# Designing a minibinder against a Clavibacter OB-fold protein

The target, from a Clavibacter OB-fold nucleic acid binding domain-containing protein: SYFTPNMYAYNLSFAGQQFNYSAAELDILQMEVTDHVLESYRPMLDELGVIPASQLLEVRSGSEVVVAGIRIATQTPPMRSGKRVVFISLDDGTGCSDSTFFDEAQQKAGPMLFGTRLLVIRGRTRRTGERGVSIQAEDAWDLKEMWARWQDARRQGDAAGGPDGIDDAAQVA

The starting design, a 77-residue minibinder: DDDPILFVRVEPGPGGDPDVLTAKVAVADENGEPDFDDPDATQDVTFEEGVPLERKLEVAARVAVNYYLLQREEDDQ

Predicted complex (target, then binder):
């Protein structure tokens, strides 16, 4: 592989205090949220097979996963290579997922990549250390739009039989 | 084989904006001390309003490491 993910440790400092953390200790700093906004969408998220952020280290590196959450950070730093990259971090109540969007994934997602607060992201996991994982993103969707389509499909099915029109993400999960 | 230990420093960002943190990544020098003077291993991480500080610290560190590792992989190609 181009990179061995299993020998990194992080030392974190803030406001003059210095902390020495392993990747596992950084995960411990995550906050638990007992009443997260995603819970309203749970039936759809379960149907899509969404993986909680807290479980991402348990999947094999290179696995296809779907994550969902509220956007808490977005970065578009310059790469020395000249390639374009977008980093998006989501909070799902169990922890945070970090996704990396290269040119193709950015083009597929389009403008909603920057304007949407609740997101669903599909991609492949990549270990970034013994206790680190990121997602190389392949697709992203507006969670509320998916929910509206998911609900409409269920209402039409209940009343008259379901028409075609279910969101592509709901079908691939 | 001596895999590097990455050190991450997270500081308040410029201008007093509580939603911006500066994250720096370094490897240890020959004395075991990180050198955080590399501007190419420094980035300002901007957060949505209302994110708790502990979550900002966690995310800033991970994003900075991910960025550093990604650039290192590209340099090795």
């Amino acid at each position: 592989s181009y990179f061995t993910p299993n020998m990194y440790a992080y030392n974190l400092s803030f406001a003059g205090q210095q902390f020495n953390y392993s990747a596992a200790e950084l995960d411990i700093l995550q906050m638990e949220v007992t009443d997260h906004v995603l819970e309203s969408y749970r039936p759809m998220l379960d149907e899509l097979g969404v993986i909680p952020a807290s479980q991402l280290l348990e999947v094999r590196s290179g696995s296809e996963v779907v994550v969902a959450g509220i956007r808490i950070a977005t970065q578009t730093p310059p790469m020395r290579s000249g390639k374009r990259v977008v980093f998006i971090s989501l909070d799902d109540g169990t922890g945070c997922s970090d996704s990396t969007f290269f040119d193709e994934a950015q083009q597929k997602a389009g403008p909603m990549l920057f304007g949407t607060r609740l997101l669903v992201i599909r991609g492949r996991t990549r270990r970034t250390g013994e206790r680190g994982v990121s997602i190389q993103a392949e697709d992203a969707w507006d969670l509320k739009e998916m929910w509206a389509r998911w609900q409409d499909a269920r209402r039409q099915g209940d009343a008259a039989g379901g028409p075609d029109g279910i969101d592509d993400a709901a079908q691939v999960a | 084989d001596d895999d590097p230990i990455l050190f991450v420093r997270v500081e308040p960002g410029p201008g007093g904006d509580p939603d911006v943190l500066t994250a720096k990544v370094a490897v240890a020098d020959e004395n075991g001390e990180p050198d955080f003077d590399d501007p190419d291993a420094t980035q300002d991480v901007t957060f949505e309003e209302g994110v708790p500080l502990e979550r900002k610290l966690e995310v800033a560190a991970r994003v900075a490491v991910n960025y550093y590792l990604l650039q290192r992989e590209e340099d090795d190609q």

The site centers on the target's strands, which present I72, A73, Q75, F87, C96 and D98. Beside them lie a loop running from P77 to S81 and an N-terminal stretch around Y10. The binder covers the site with its helix and its first and third strands. Everything we say about binding, structures and outcomes alike, comes from computational prediction and not from measurement. We compare each variant with the working design, the best one so far.

## The first strand and the middle of the helix

We begin with V10→F in the binder's first strand, which leaves predicted affinity about the same. The valine only grazes the target's L12, S13 and F14, and the larger ring finds no stable contact. The binder shifts, gaining a contact between its L57 and the target's L12 but losing others. We keep the starting design.

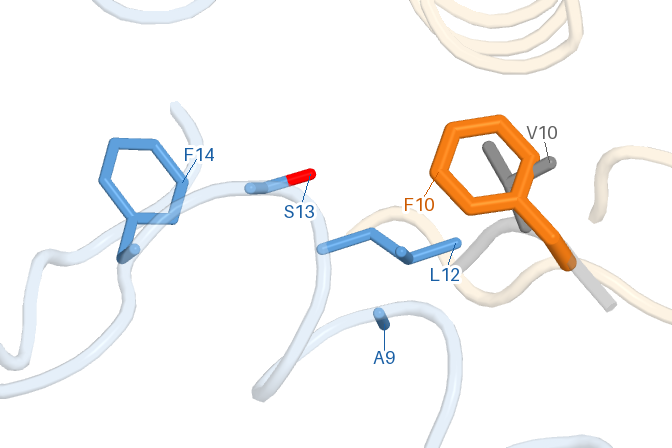
V10→F near the target's A9, L12, S13 and F14, with the old side chain in gray, the new one in orange and target residues in blue. Only one of the repeated predictions is pictured each time, with dashes for its possible hydrogen bonds; the discussion ignores those that don't recur across predictions.

Next, N66→I in the binder's helix is predicted to boost binding. Asparagine donates or accepts a hydrogen bond at the target's T100, whereas isoleucine rests against the target's F87, D98 and S134. Covering that surface with a nonpolar side chain is probably worth more than the lost bond. Elsewhere, the binder's T46 trades a bond to the target's Q75 for a backbone pairing with T74. This becomes the working design.

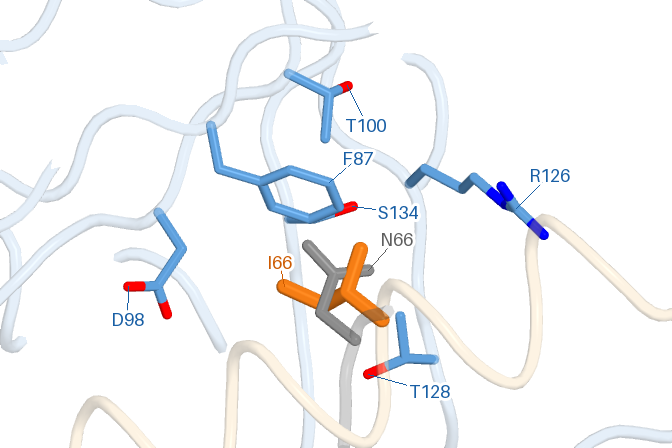
N66→I among the target's F87, D98, T100 and S134.

## The first strand and the helix along the M79 loop

With L6→N in the first strand, the ranking is essentially unchanged. Leucine merely brushes the target's Y8 and A9, and asparagine holds no lasting contact. The pose moves and the binder's E58 lets go of the target's Q30, at no apparent cost. Leucine stays.

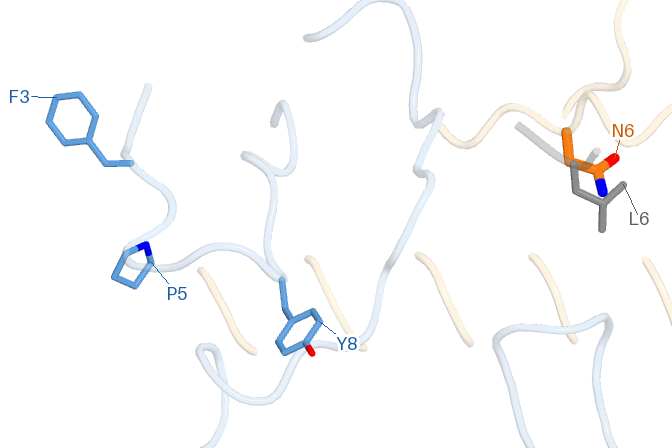
L6→N beside the target's F3, P5 and Y8.

E74→M, near the end of the helix, scores level with the working design. Glutamate touches the target's M79, hydrogen-bonds to S81 and forms a salt bridge with K83. In a shifted pose, methionine lies against all three and F102 as well. Broader packing may make up for the lost polar bonds, but we gain nothing and retain glutamate.

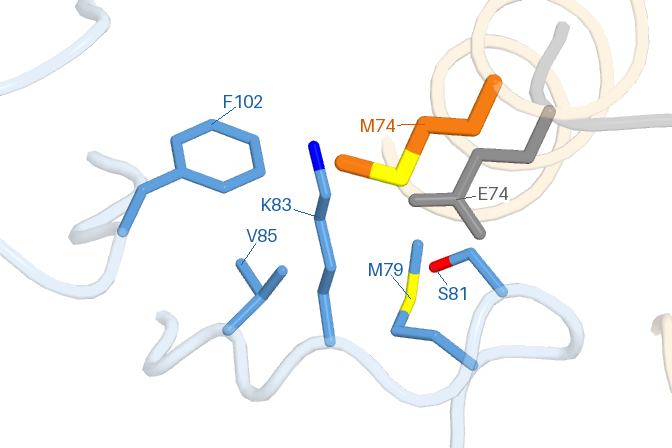
E74→M with the target's M79, S81, K83 and F102.

Back in the first strand, V10→I makes no real difference to predicted binding. In this working design the valine touches the target's L12, while the isoleucine variant pairs its backbone with the target's S13. Neither larger side chain tried here offers an advantage, so valine remains.

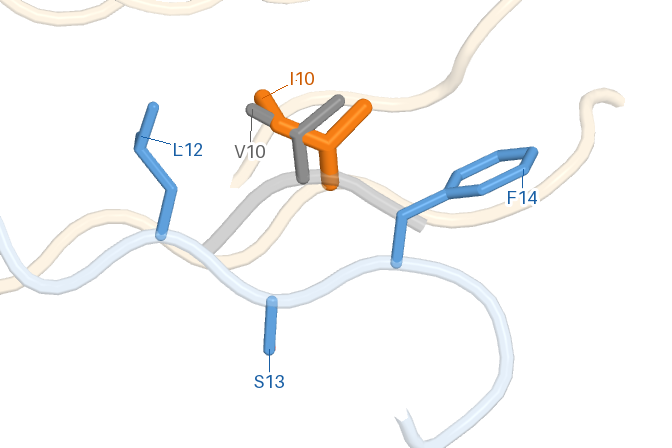
V10→I alongside the target's L12, S13 and F14.

L6→F also ranks about even. The ring settles against the target's Y8, which leucine hardly reaches, and the binder's L57 picks up the target's F14. Since polar and aromatic replacements fare alike, position 6 seems to contribute little, and we leave it alone.

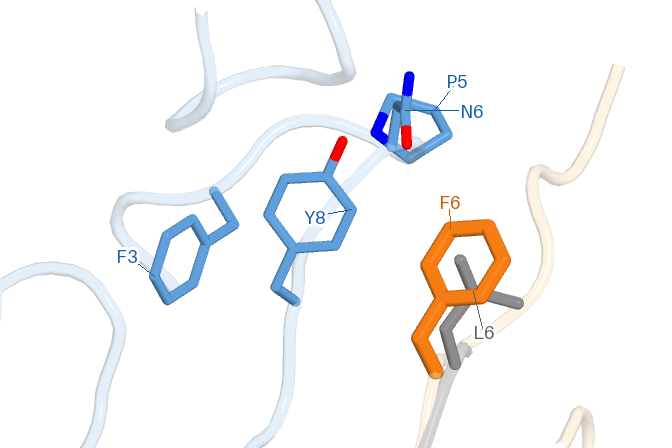
L6→F near the target's F3, P5 and Y8.

For Q71→L in the helix, predicted affinity is higher. Glutamine lies against the target's M79 and R80 and hydrogen-bonds to the R80 backbone. Leucine gives up that bond but keeps both neighbors. A likely explanation is that methionine and the carbon stem of arginine suit a nonpolar partner, and leucine also favors a helix. Nearby, the target's M79 gains contact with the binder's L70 and loses it with Y67. The working design now carries N66→I and Q71→L.

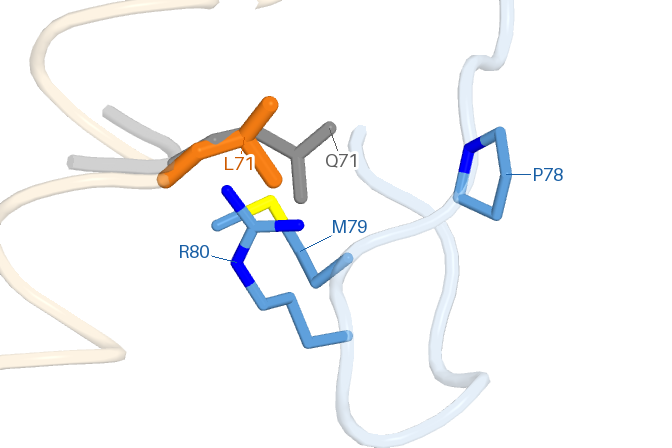
Q71→L against the target's P78, M79 and R80.

## The binder's loops, first strand and early helix

D3→N, in the binder's N-terminal loop, neither raises nor lowers the ranking appreciably. Neither residue has a consistent partner on the target. The pose shifts, and the binder's F7 and V8 come away from the target's N11 and L12, an early sign that these contacts are dispensable. We keep aspartate.

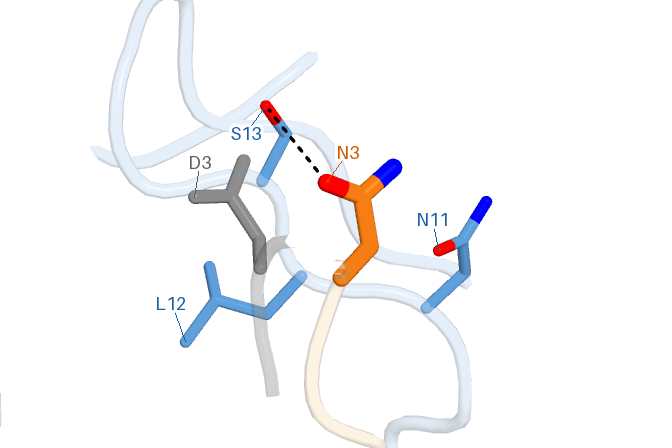
D3→N near the target's N11, L12 and S13, with the old binder laid onto the new pose.

Early in the helix, R55→K scores about the same as the working design. Lysine does what arginine does, running along the target's I72 and C96 and forming a salt bridge with D91. Both offer a carbon stem with a positive tip, which plausibly makes them interchangeable here. Arginine stays.

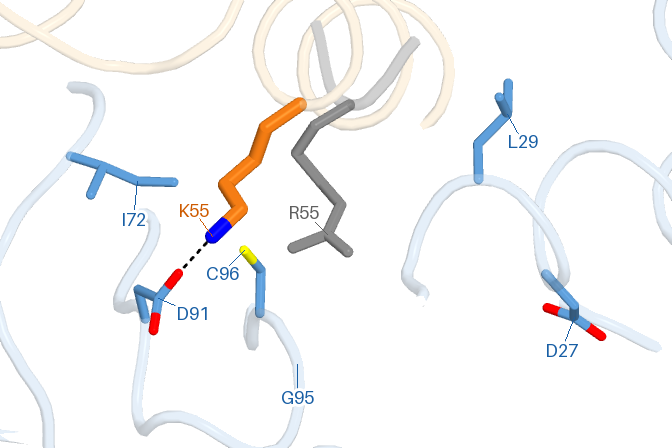
R55→K with the target's I72, D91 and C96.

Predicted affinity holds steady with V8→L in the first strand. Valine sits against the target's L12, while leucine only skims the target's Y8, A9 and Y10. The binder's I66 also reaches the target's T128, but there is no net benefit, and we do not adopt the mutation.

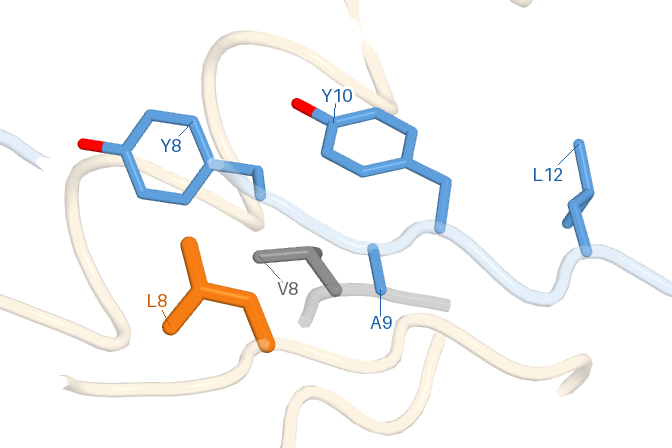
V8→L beside the target's Y8, A9, Y10 and L12.

D17→N, in a binder loop, ranks on a par with the working design. This position is away from the target with either residue, so removing its charge has little to act on. The first strand rearranges its contacts again, and the working design stands.

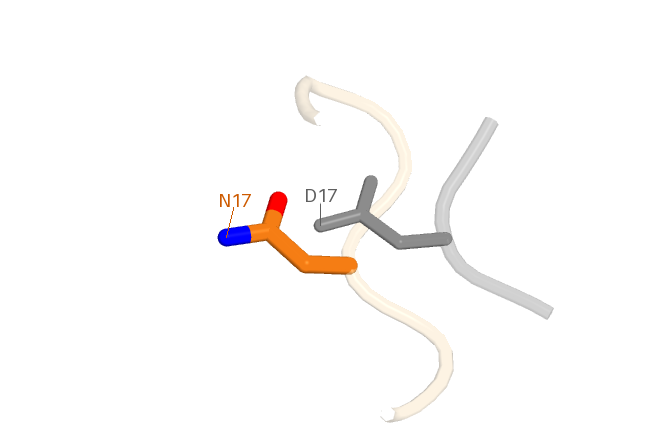
D17→N, with no target residue close enough to be drawn.

## The helix's C-terminal turns and the third strand

L70→Q in the helix is predicted to diminish binding. Leucine nestles among the target's M79, F87 and F102, and glutamine retains only F102. A polar amide probably suits this cluster of methionine and aromatic rings poorly. New contacts along the first strand do not make up the difference, so we keep leucine.

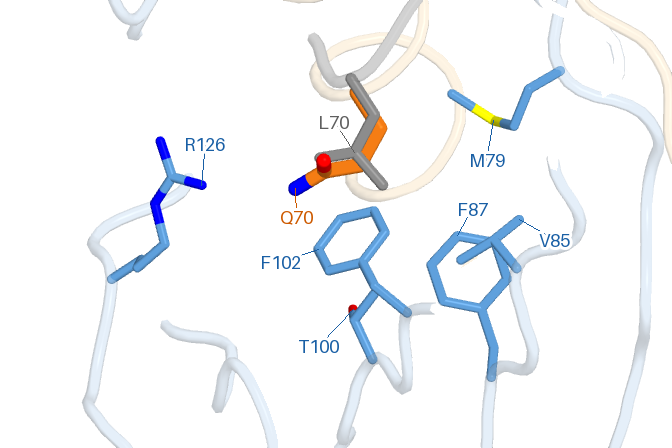
L70→Q amid the target's M79, F87 and F102.

With D75→E, predicted binding is much as before. Both acids touch the target's R80 and form a salt bridge with it. The two side chains are flexible enough, it seems, to accommodate an extra carbon. We stay with aspartate.

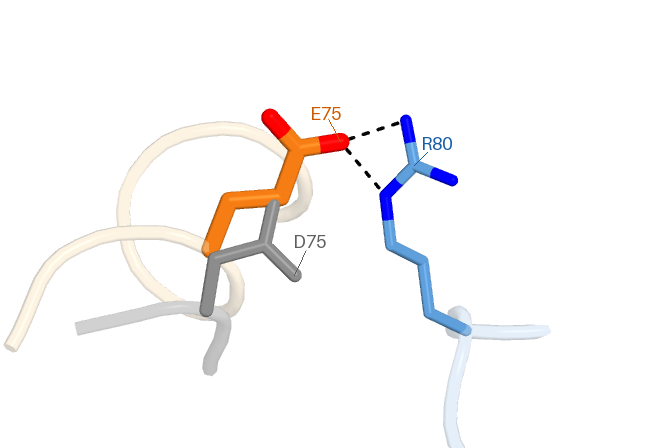
D75→E facing the target's R80.

L69→F, also in the helix, ties with the working design. Leucine and phenylalanine each lean on the target's T128, and the ring finds no additional partner. There is evidently room for more bulk but no reward for it, and leucine is retained.

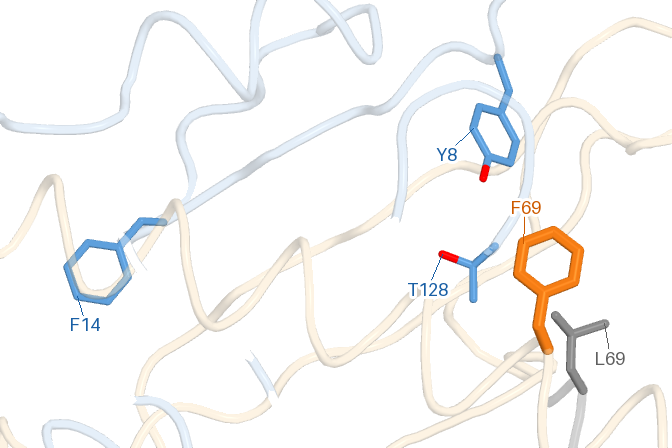
L69→F near the target's Y8, F14 and T128.

In the third strand, V45→F scores below the working design. Both side chains contact the target's Q75, but the neighbors change. The binder's Q43 loses its hydrogen bond to Q75 and touches the target's F87, while the binder's T46 loses its backbone pairing with T74. We can infer that the bulky ring disturbs the fit between the two strands. Valine stays.

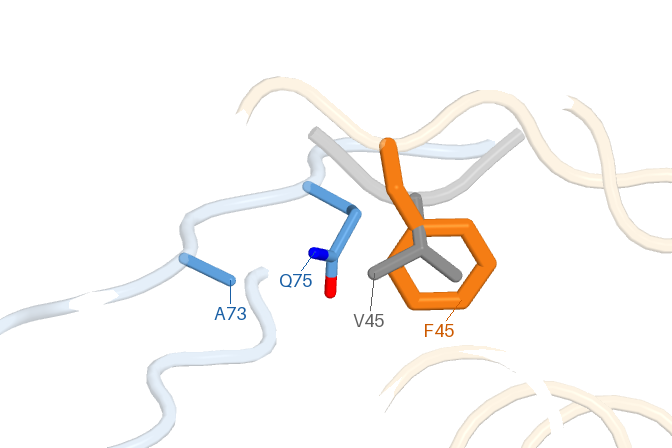
V45→F beside the target's A73 and Q75.

Y67→L in the helix ranks far lower. Tyrosine lies against the target's P77 and F87 and hydrogen-bonds to the backbone of P78. Leucine keeps both packing partners but cannot make that bond, and the pose shifts, separating the binder's Q43 from the target's Q75. Tyrosine likely anchors the helix to the loop, although this mutation cannot separate the role of the ring from that of the hydroxyl. We keep it.

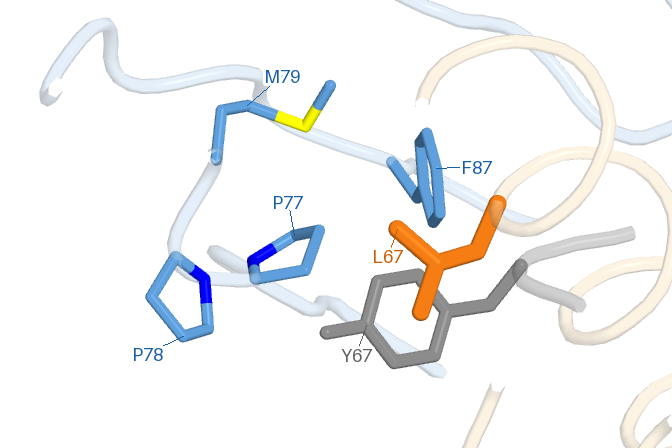
Y67→L with the target's P77, P78, M79 and F87.

For E74→L, predicted affinity is far lower. Glutamate now touches the target's M79 and R80 and hydrogen-bonds to the backbone at R80 and S81. With leucine, the complex cannot be modelled with confidence, so we have no new contacts to interpret. Lost charge alone is an incomplete explanation, because methionine is tolerated here, albeit before Q71→L. Leucine's shorter, branched shape may fit badly, or the loop may depend more on glutamate once the bond from position 71 is gone. Glutamate stays.

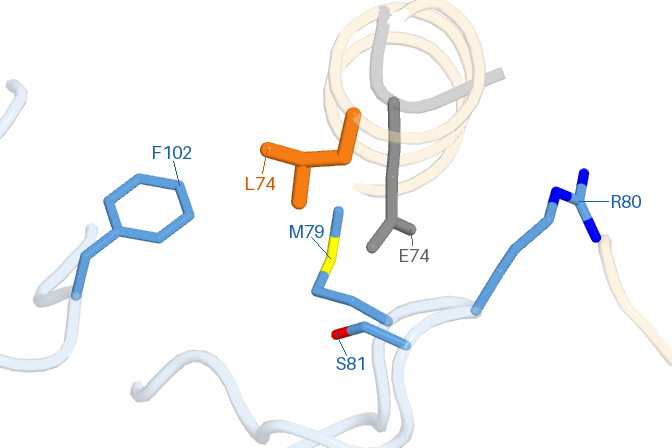
E74→L near the target's M79, R80, S81 and F102, with the variant laid onto the earlier design's pose.

## The interface as a whole

The best design carries N66→I and Q71→L. It ranks far higher than the starting design, and its interface is predicted with confidence.

Its sequence: DDDPILFVRVEPGPGGDPDVLTAKVAVADENGEPDFDDPDATQDVTFEEGVPLERKLEVAARVAVIYYLLLREEDDQ

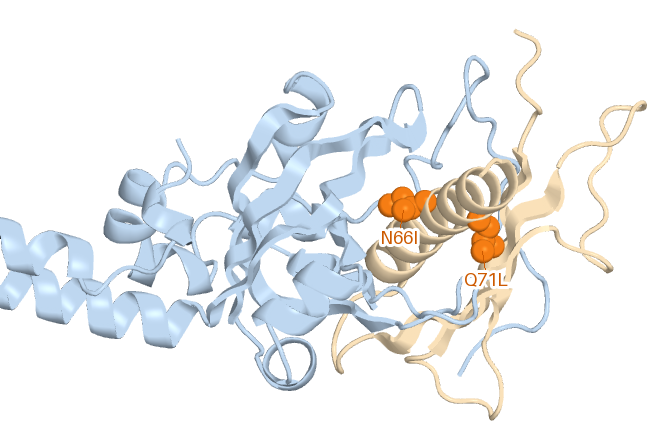
The whole final complex, with the target in pale blue, the binder in pale orange and the side chains that differ from the start as orange spheres.

So what does this target want? The predictions favor a helix with nonpolar side chains at binder positions 66, 70 and 71: isoleucine over the target's F87, leucine among M79, F87 and F102, and leucine against M79 and R80. At each position, the amide alternative ranks lower. They also favor tyrosine at 67 and glutamate at 74, both of which bond to the backbone of the target's loop. Leucine is to be avoided at either place.

Around this core, the modelled interface pairs a positive residue at binder position 55 with the target's D91 and an acid at 75 with R80, and conservative swaps are tolerated at both. The binder's R62 and E73 form salt bridges with the target's D98 and R126, though no variant tests them.

In the third strand, the predictions favor compact valine over a bulky ring at binder position 45, preserving the neighboring backbone pairing with the target's T74. The mutations tried in the first strand, in the loops and at position 69 bring no predicted gain. What the predictions favor is nonpolar packing around the target's F87 and M79, with the hydrogen bonds from the binder's Y67 and E74 left in place.